The target is a bacterial sulfurtransferase.

Target sequence: MSDTMTPEELEQKLKGGNPPQVLDVRRKTDRESDPAMIPGAEWKDPEQVGEWGAALGSREVVVYCARGGSVSRSVQENLRQKNIDAKFIEGGLEAWKRSGRSVEKP

Starting binder: SESFSSLPEEEQEEIVEKVMKRAVRADDPEDVPKEDIEILAEYLDKNPEKFVKLVVKYDDPPDEVFEYILKLKEERERRQ

Modelled complex:
Amino acid sequence: MSDTMTPEELEQKLKGGNPPQVLDVRRKTDRESDPAMIPGAEWKDPEQVGEWGAALGSREVVVYCARGGSVSRSVQENLRQKNIDAKFIEGGLEAWKRSGRSVEKP
Amino acid sequence: SESFSSLPEEEQEEIVEKVMKRAVRADDPEDVPKEDIEILAEYLDKNPEKFVKLVVKYDDPPDEVFEYILKLKEERERRQ
């Protein structure tokens, strides 16, 4: 589906010429318990999506949370209402890690 | 006609919080009453930022419940 992206698809886009901006939208508590992030990702507080979402530029946006559940979906819907078509990572950070792909630590 | 929409915002927030709590704790997403889904869909449409805060607070409703919310929003948008 065009509204999600697998870890493999994201990795290929990160290696390409126009990589998406990757936003970690995990709850603060999830981030504190596991500070690892997808390489190049920037954390954005999901509770502040109204503020930071309005400031996003024209680059492709991919978001992720811990498991690819309702936090990612509700962030995606908020951005869609601002005419930003973001995708989210199927299975979130957990799927990224299960696929054997590297993470960054702050 | 809709009594939820005519309530003050503070009462709407209280009702939505209770409705979200029920949706998150349902054993089977199909057991979530349609009235609850309609309230969640309306709140997501009108208060998307506050809706995110509830999702964060209550450990995510099941994906199936959220998909039903979005389908109801799409149906309402097509009927306008």
């Amino acid at each position: 589906m065009s509204d999600t992206m697998t870890p493999e698809e994201l990795e290929q886009k990160l290696k390409g010429g126009n990589p998406p901006q990757v936003l970690d939208v995990r709850r603060k508590t999830d981030r504190e318990s596991d500070p690892a992030m997808i390489p190049g990702a920037e954390w954005k507080d999901p509770e502040q999506v109204g503020e930071w979402g309005a400031a996003l530029g024209s680059r492709e946006v991919v978001v992720y949370c811990a498991r690819g559940g309702s936090v990612s979906r509700s962030v995606q819907e908020n951005l869609r209402q601002k005419n930003i078509d973001a995708k989210f990572i199927e299975g979130g950070l957990e799927a990224w890690k299960r696929s054997g792909r590297s993470v960054e630590k702050p | 006609s809709e009594s939820f929409s005519s309530l003050p915002e503070e009462e709407q927030e209280e009702i939505v919080e209770k409705v979200m709590k029920r949706a998150v704790r349902a054993d089977d997403p199909e057991d979530v009453p349609k009235e609850d889904i309609e309230i969640l869909a309306e709140y997501l449409d009108k208060n998307p930022e506050k809706f995110v805060k509830l999702v964060v607070k209550y450990d995510d409703p099941p994906d199936e419940v959220f998909e039903y919310i979005l389908k109801l929003k799409e149906e309402r948008e097509r009927r306008q």

Every structure and binding outcome here comes from computation, not from experiment.

Glu49, in the binder's fourth helix, rests on target Gly50, hydrogen-bonds to Asn78 through its backbone and forms a salt bridge with Lys82. Is E49D a help, a hindrance or neither for binding? A help, by prediction. Asp49 keeps all three partners, while binder Val52 gains contact with target Val75 and Asn78, and binder Val55 with target Ser74. The shorter acid probably lets the helix settle closer without giving up its charge pair. This variant becomes the parent sequence, the best design so far, on which further replacements are made.

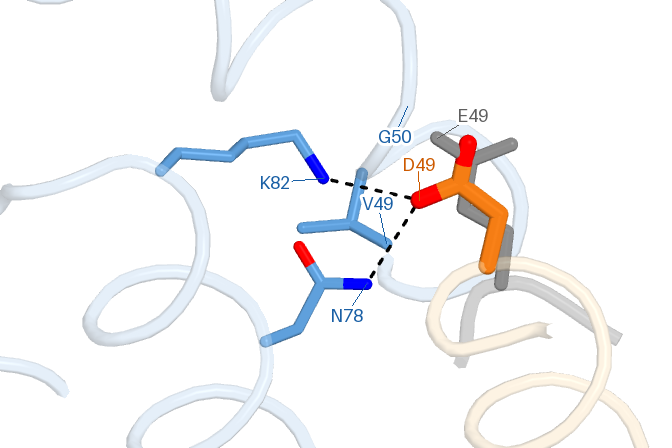
E49D is shown with target Val49, Gly50, Asn78 and Lys82, with the old side chain in gray, the new one in orange and target residues in blue. These views use one predicted model apiece and draw its polar contacts as dashes; the description keeps to bonds found in a majority of the models.

Binder Lys57, in helix 4, has no lasting contact with the target, and Glu67, in helix 5, only grazes target Arg73. Following K57R/E67D, how does the binder compare with the parent sequence? It is predicted to bind better. Arg57 still finds no steady partner, but Asp67 forms a salt bridge with target Arg73, and binder Phe51 now meets target Ser74. The new charge pair is a plausible cause, although neither replacement is tried alone. Both are carried forward.

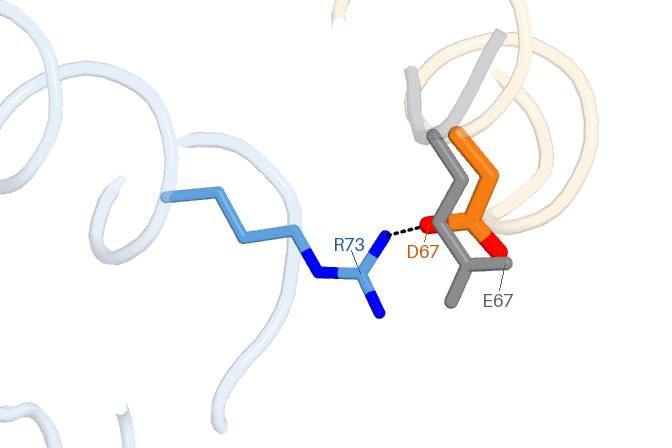
E67D is shown with target Arg73.

Binder Val56, in helix 4, lies against target Pro46, Glu47 and Val71, and its backbone hydrogen-bonds to Arg27. Binder Phe66, in helix 5, covers target Ser70, Arg73 and Ser74. What happens to binding in the V56A/F66Y variant? Predicted binding goes down. Ala56 retains only Pro46, and Tyr66 loses Ser70. Alanine is probably too small to span valine's patch, though the added hydroxyl at 66 could also be responsible. The parent sequence stays.

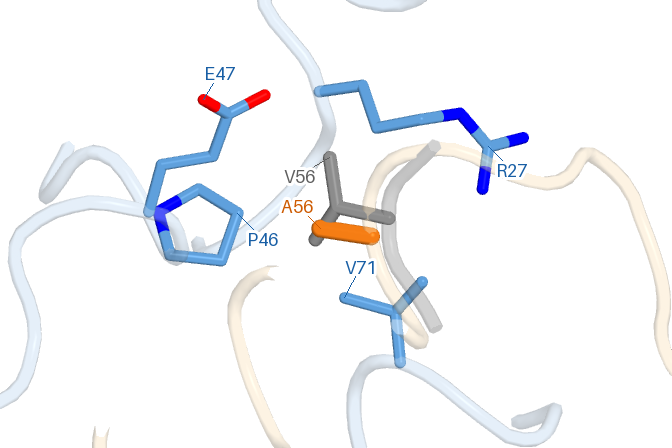
V56A is shown with target Arg27, Pro46, Glu47 and Val71.

Binder Val55, in helix 4, touches target Ser70, Val71 and Ser74, with a backbone hydrogen bond to Arg27. Binder Leu70, in helix 5, leans on target Glu77. After V55H/L70K, how well does this binder bind? Far less well than before, the prediction says, so neither replacement is kept. Lys70 gains a salt bridge with target Glu77, but His55 loses Val71 and Arg27, and binder Pro48 loses its hydrogen bond to target Asn78. A larger, polar ring may fit poorly in valine's place, and a new charge pair does not rescue the combination.

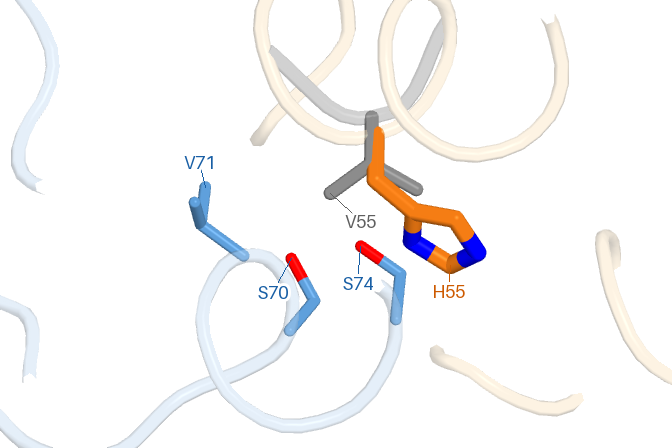
V55H is shown with target Ser70, Val71 and Ser74.

Binder Asp49 holds target Gly50, Asn78 and Lys82, while Asp63, in helix 5, touches target Arg73 and hydrogen-bonds to it through the backbone. What is the verdict on D49F/D63E: help, hindrance or neither? A large predicted hindrance, and the pair is dropped. The variant has no reliably modelled position on the target, so its contacts cannot be read. Phenylalanine is bulky and cannot pair with a lysine as an acid does, which makes it a suspect, but the longer acid at 63 may contribute.

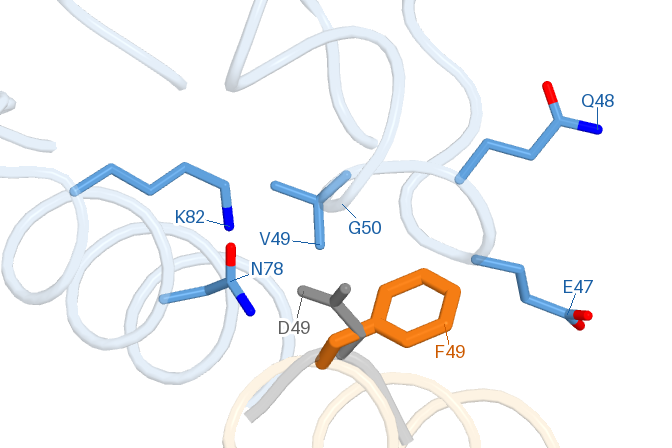
D49F is shown with target Gly50, Asn78, Lys82 and nearby residues.

Binder Leu44, in helix 3, rests on target Glu77, and binder Lys73, in helix 5, forms a salt bridge with that same glutamate. How does L44I/K73R compare with the parent sequence? It is expected to bind worse and is set aside. Ile44 only brushes target Glu77 and Gln81. The new arginine keeps the salt bridge but lies near target Arg80, which shares its charge. Looser packing or repulsion could be at work, and this pair cannot separate them.

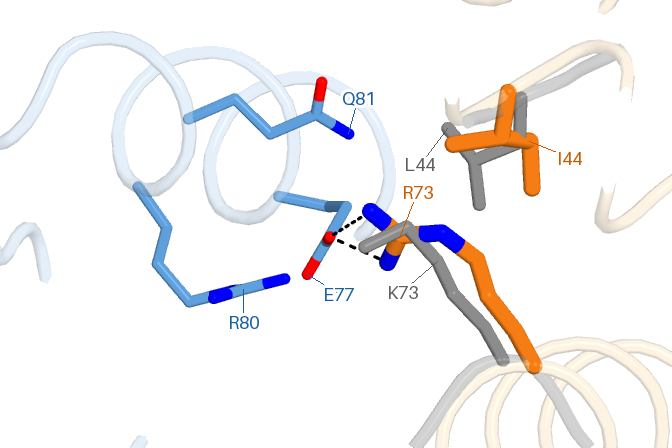
L44I/K73R is shown with target Glu77, Arg80 and Gln81.

Binder Val56 spans target Arg27, Pro46, Glu47 and Val71, and binder Asp67 pairs with target Arg73. What happens to binding with V56A/D67I? It likely falls, by prediction, and the parent sequence stands. Ala56 again reaches only Pro46, while Ile67 touches target Arg73 with no charge to offer. Both variants containing V56A fare worse, which suggests that valine's bulk matters, although each has a second replacement that could share the blame.

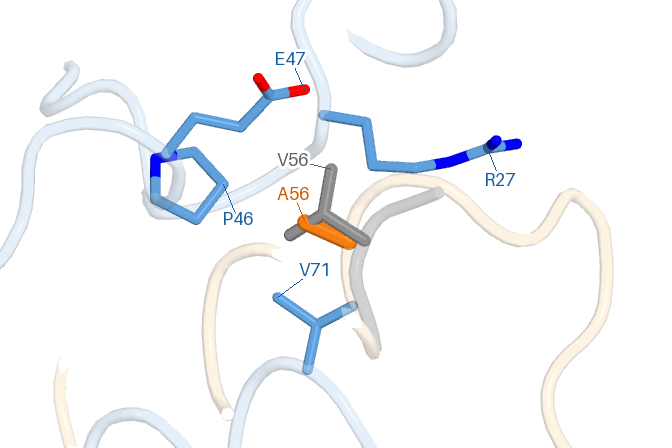
V56A is shown with target Arg27, Pro46, Glu47 and Val71.

Asp60, in the loop between binder helices 4 and 5, forms a salt bridge with target Arg27, touches Ser70 and hydrogen-bonds to that serine's backbone. After D60S, how well does the binder bind? About as well as before, according to the prediction. Ser60 keeps only the packing against Ser70, but neighboring binder Asp59 takes up a salt bridge with Arg27. That substitute partner may cushion the loss. The replacement is not adopted.

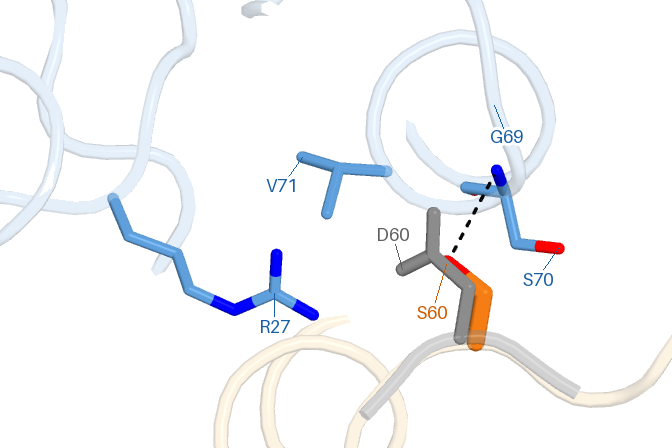
D60S is shown with target Arg27, Gly69, Ser70 and Val71.

Binder Val52, in helix 4, nestles among target Pro46, Val49, Ser74, Val75 and Asn78. Would V52A help, hinder or do neither? It is predicted to hinder, and valine stays. Ala52 makes only faint contacts and no longer reaches Val75, while binder Phe51 loses target Ser74. Since this replacement comes alone, it is good evidence that the partly hydrophobic hollow needs more filling than a methyl group provides.

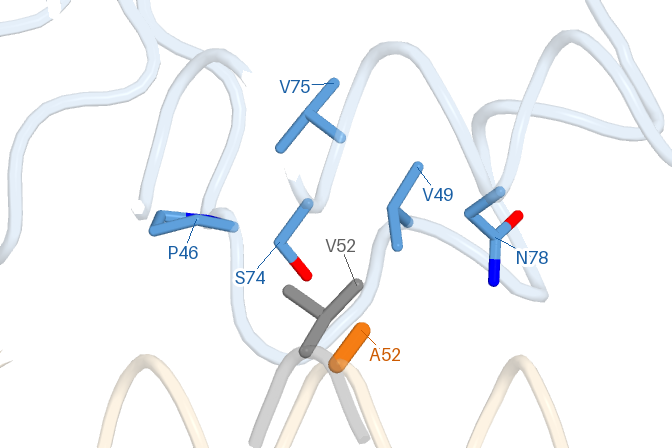
V52A is shown with target Pro46, Val49, Ser74, Val75 and Asn78.

Binder Phe51, in helix 4, lies against target Ser74, and binder Lys73 pairs with target Glu77. Following F51I/K73R, how does binding compare with that of the parent sequence? It is computed to be far worse, and the variant is discarded. No dependable binding arrangement emerges, so there are no new contacts to explain the drop. The phenyl ring may support the helix in a way that branched isoleucine cannot, but the effect of K73R is not separated out.

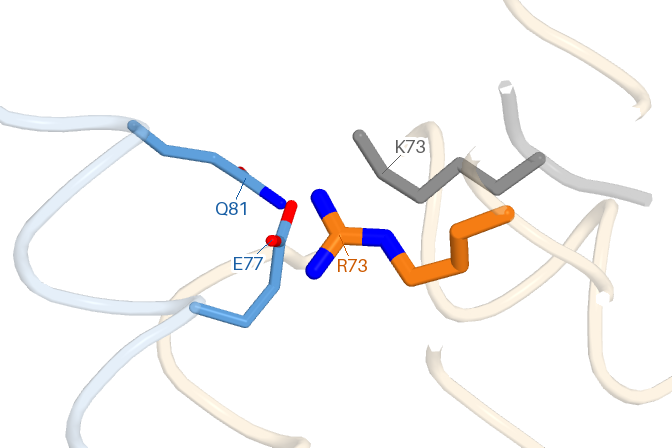
K73R is shown with target Glu77 and Gln81, with the variant laid onto the parent's pose.

Binder Phe51 contacts target Ser74, and binder Asp63 contacts target Arg73. What happens to binding in the F51N/D63M variant? Predicted binding drops sharply, leaving the parent sequence in place. Again the binder cannot be placed on the target with confidence. Asparagine gives up a broad hydrophobic surface, and methionine removes a negative charge beside an arginine. Either could matter, though loss of the ring is what the two variants at 51 have in common.

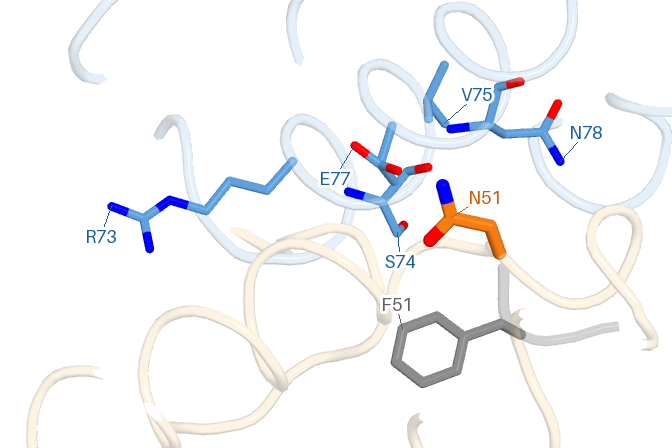
F51N is shown with target Arg73, Ser74, Val75, Glu77 and Asn78, with the variant laid onto the parent's pose.

Binder Val52 fills the hollow by target Pro46, Val49, Ser74, Val75 and Asn78, and binder Asp67 has its salt bridge to target Arg73. After V52T/D67L, how well does this binder bind? Probably less well, as modelled, so both are left behind. Thr52 hydrogen-bonds to Ser74 but packs only against Val49, and Leu67 touches Arg73 without a salt bridge. Threonine is nearly valine's shape, so the hollow may prefer a nonpolar occupant, although the lost charge at 67 is another explanation.

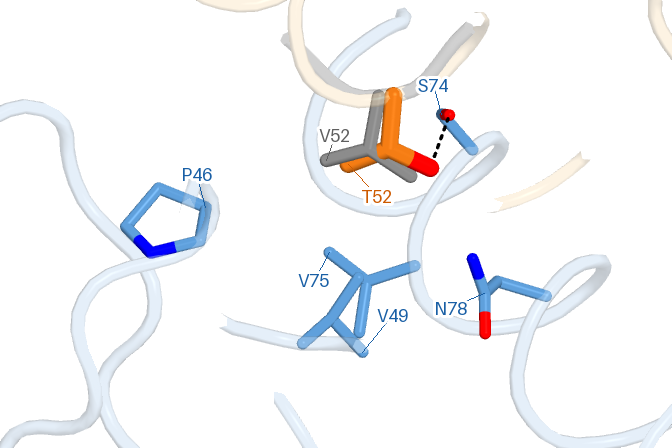
V52T is shown with target Pro46, Val49, Ser74, Val75 and Asn78.

Binder Leu44 rests on target Glu77, and binder Asp60 engages target Arg27 and Ser70. Is L44E/D60L a help, a hindrance or neither? Neither, really, by prediction, and the parent sequence is unchanged. Glu44 gains a hydrogen bond to target Gln81 but sits near the like charge of Glu77. Leu60 hardly reaches Ser70, while binder Val56 and Asp59 now lean on Arg27. Gains and losses may cancel, and together with D60S this suggests that position 60 is tolerant.

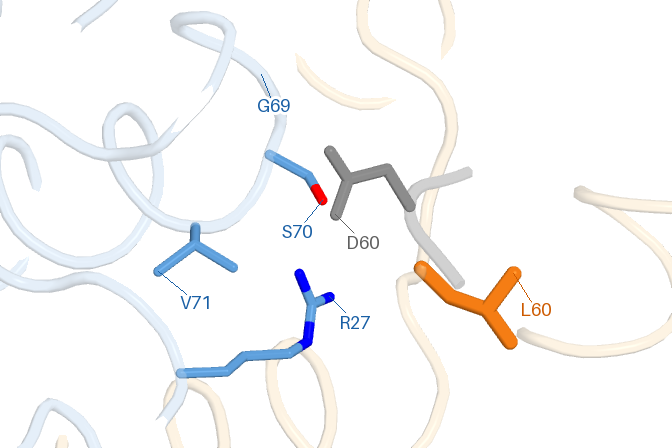
D60L is shown with target Arg27, Gly69, Ser70 and Val71.

Binder Asp49 meets target Gly50, Asn78 and Lys82, and binder Asp63 lies against target Arg73. How does the D49Q/D63E variant compare with the parent sequence? It is predicted to bind far worse and is not retained. The modelling settles on no trustworthy placement. Glutamine can hydrogen-bond but lacks the charge to pair with Lys82, a plausible cause. However, D63E also accompanies D49F, so it could contribute to both drops.

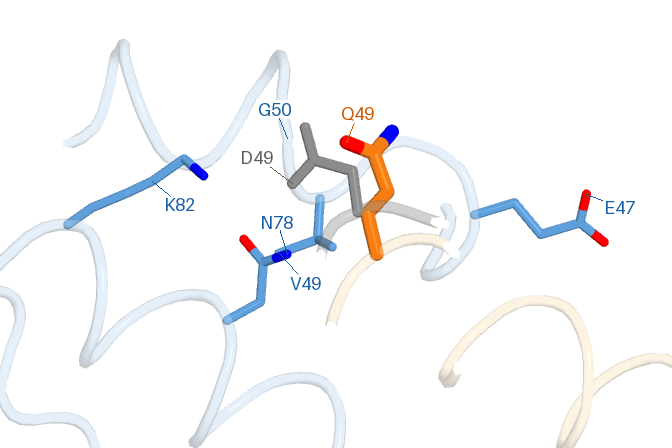
D49Q is shown with target Gly50, Asn78, Lys82 and nearby residues.

Binder Asp49 combines packing against target Gly50, a hydrogen bond to Asn78 and a salt bridge with Lys82. What happens to binding with D49S alone? It is predicted to fall steeply, and aspartate stays. Ser49 keeps a hydrogen bond to Asn78 but loses Gly50 and Lys82. The contacts of binder Val52 with Asn78 and Val55 with Ser74, both gained with E49D, disappear too. Being small and polar seems insufficient here: all the variants at 49 fit a need for negative charge, preferably on a short side chain.

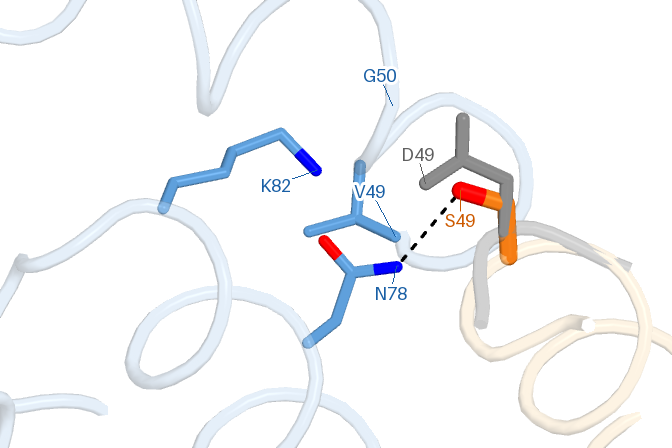
D49S is shown with target Val49, Gly50, Asn78 and Lys82.

Binder Pro48, in helix 4, touches target Gln81 and hydrogen-bonds to Asn78 through its backbone. After P48M, how well does the binder bind? Less well than before, the calculation suggests, so proline remains. Met48 keeps both partners and adds target Lys82, while binder Leu44 and Phe51 lose target Glu77 and Ser74, respectively. The contacts at 48 do not explain the decline. Proline's rigidity may help to position this end of the helix.

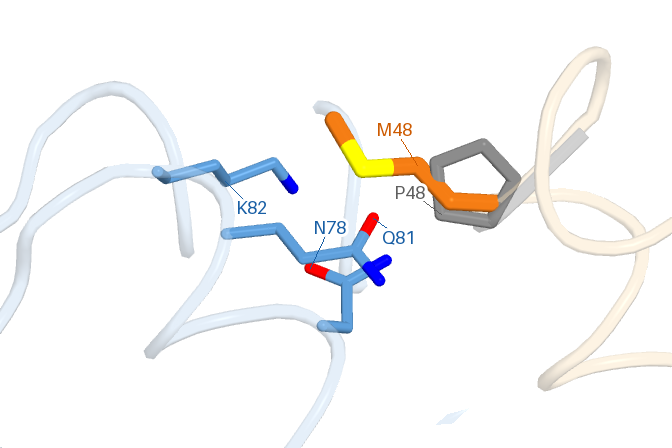
P48M is shown with target Asn78, Gln81 and Lys82.

Binder Leu44 and Leu70, in helices 3 and 5, both lean on target Glu77. What is the verdict on L44A/L70M: help, hindrance or neither? A predicted help, and this variant becomes the parent sequence. Ala44 has no lasting target contact, Met70 still rests on Glu77, and binder Lys73 gains a hydrogen bond to target Gln81. A smaller side chain and a more flexible one may ease the fit around the glutamate, but neither can be credited alone.

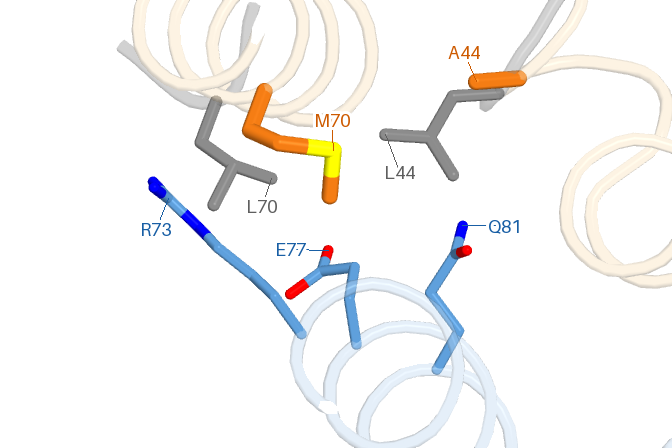
L44A/L70M is shown with target Arg73, Glu77 and Gln81.

Binder Lys18, in helix 2, makes no steady target contact. Binder Lys73 touches and pairs with target Glu77, hydrogen-bonds to Gln81 and lies near Arg80. Following K18A/K73R, how does the binder compare with the parent sequence? It is predicted to bind better, and both replacements are kept. Ala18 remains without a partner. The new arginine forms salt bridges with target Asp3 and Glu77 and packs against Arg80 despite their shared charge, while the salt bridges of binder Asp60 and Asp67 disappear. Reaching two acids may be the advantage, but K73R appears in two poorer variants as well, so any benefit seems to depend on context, and K18A may contribute.

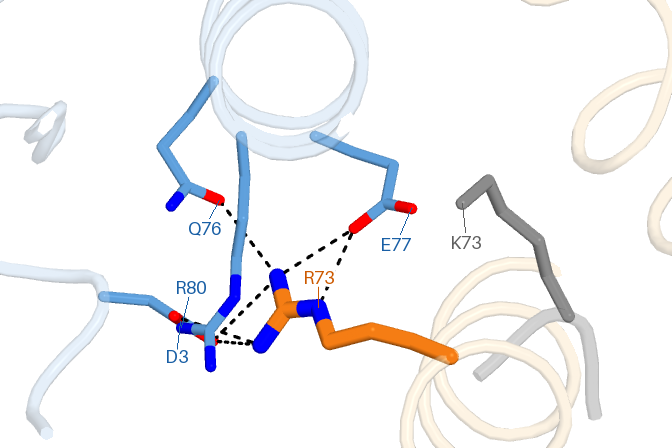
K73R is shown with target Asp3, Gln76, Glu77 and Arg80, with the previous binder laid onto the new pose.

The best design overall carries K18A/L44A/E49D/K57R/E67D/L70M/K73R. It has a confidently modelled interface and is predicted to bind far better than the starting binder.

Final binder: SESFSSLPEEEQEEIVEAVMKRAVRADDPEDVPKEDIEILAEYADKNPDKFVKLVVRYDDPPDEVFDYIMKLREERERRQ

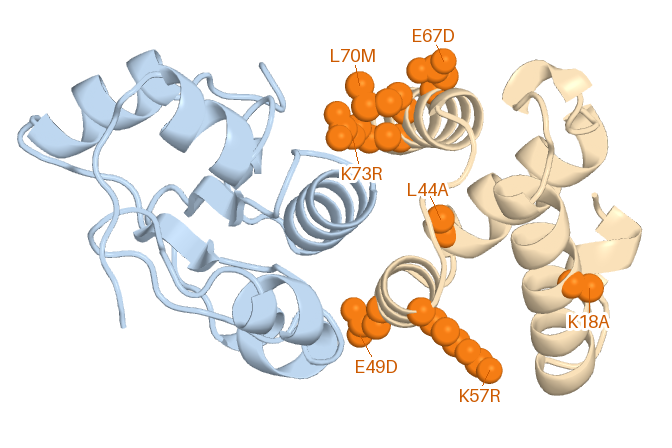
The whole final complex is shown with the target in pale blue, the binder in pale orange and the side chains that differ from the start as orange spheres.

Against this target, the predictions favor a binder anchored by helix 4. The clearest preferences, each supported by single replacements, are aspartate at 49 to meet target Asn78 and Lys82, valine at 52 to fill the hollow by target Pro46, Val49 and Val75, and proline at 48. Paired replacements also point, less firmly, to phenylalanine at 51 and compact hydrophobic valines at 55 and 56, near target Ser70, Val71 and Ser74.

On helix 5, the favored design sets Phe66 against target Ser70, Arg73 and Ser74 and offers complementary charges: Asp63 for target Arg73, Arg73 and Arg76 for target Glu77, and Glu77 for target Arg80. Aspartate at binder position 67 fares well, though its salt bridge does not persist. Position 60 appears tolerant, and 44 need not touch the target. The predictions discourage removing the charge at 49, shrinking the valines or making them polar, giving up the ring at 51, and counting on a new salt bridge or hydrogen bond to make up for lost packing.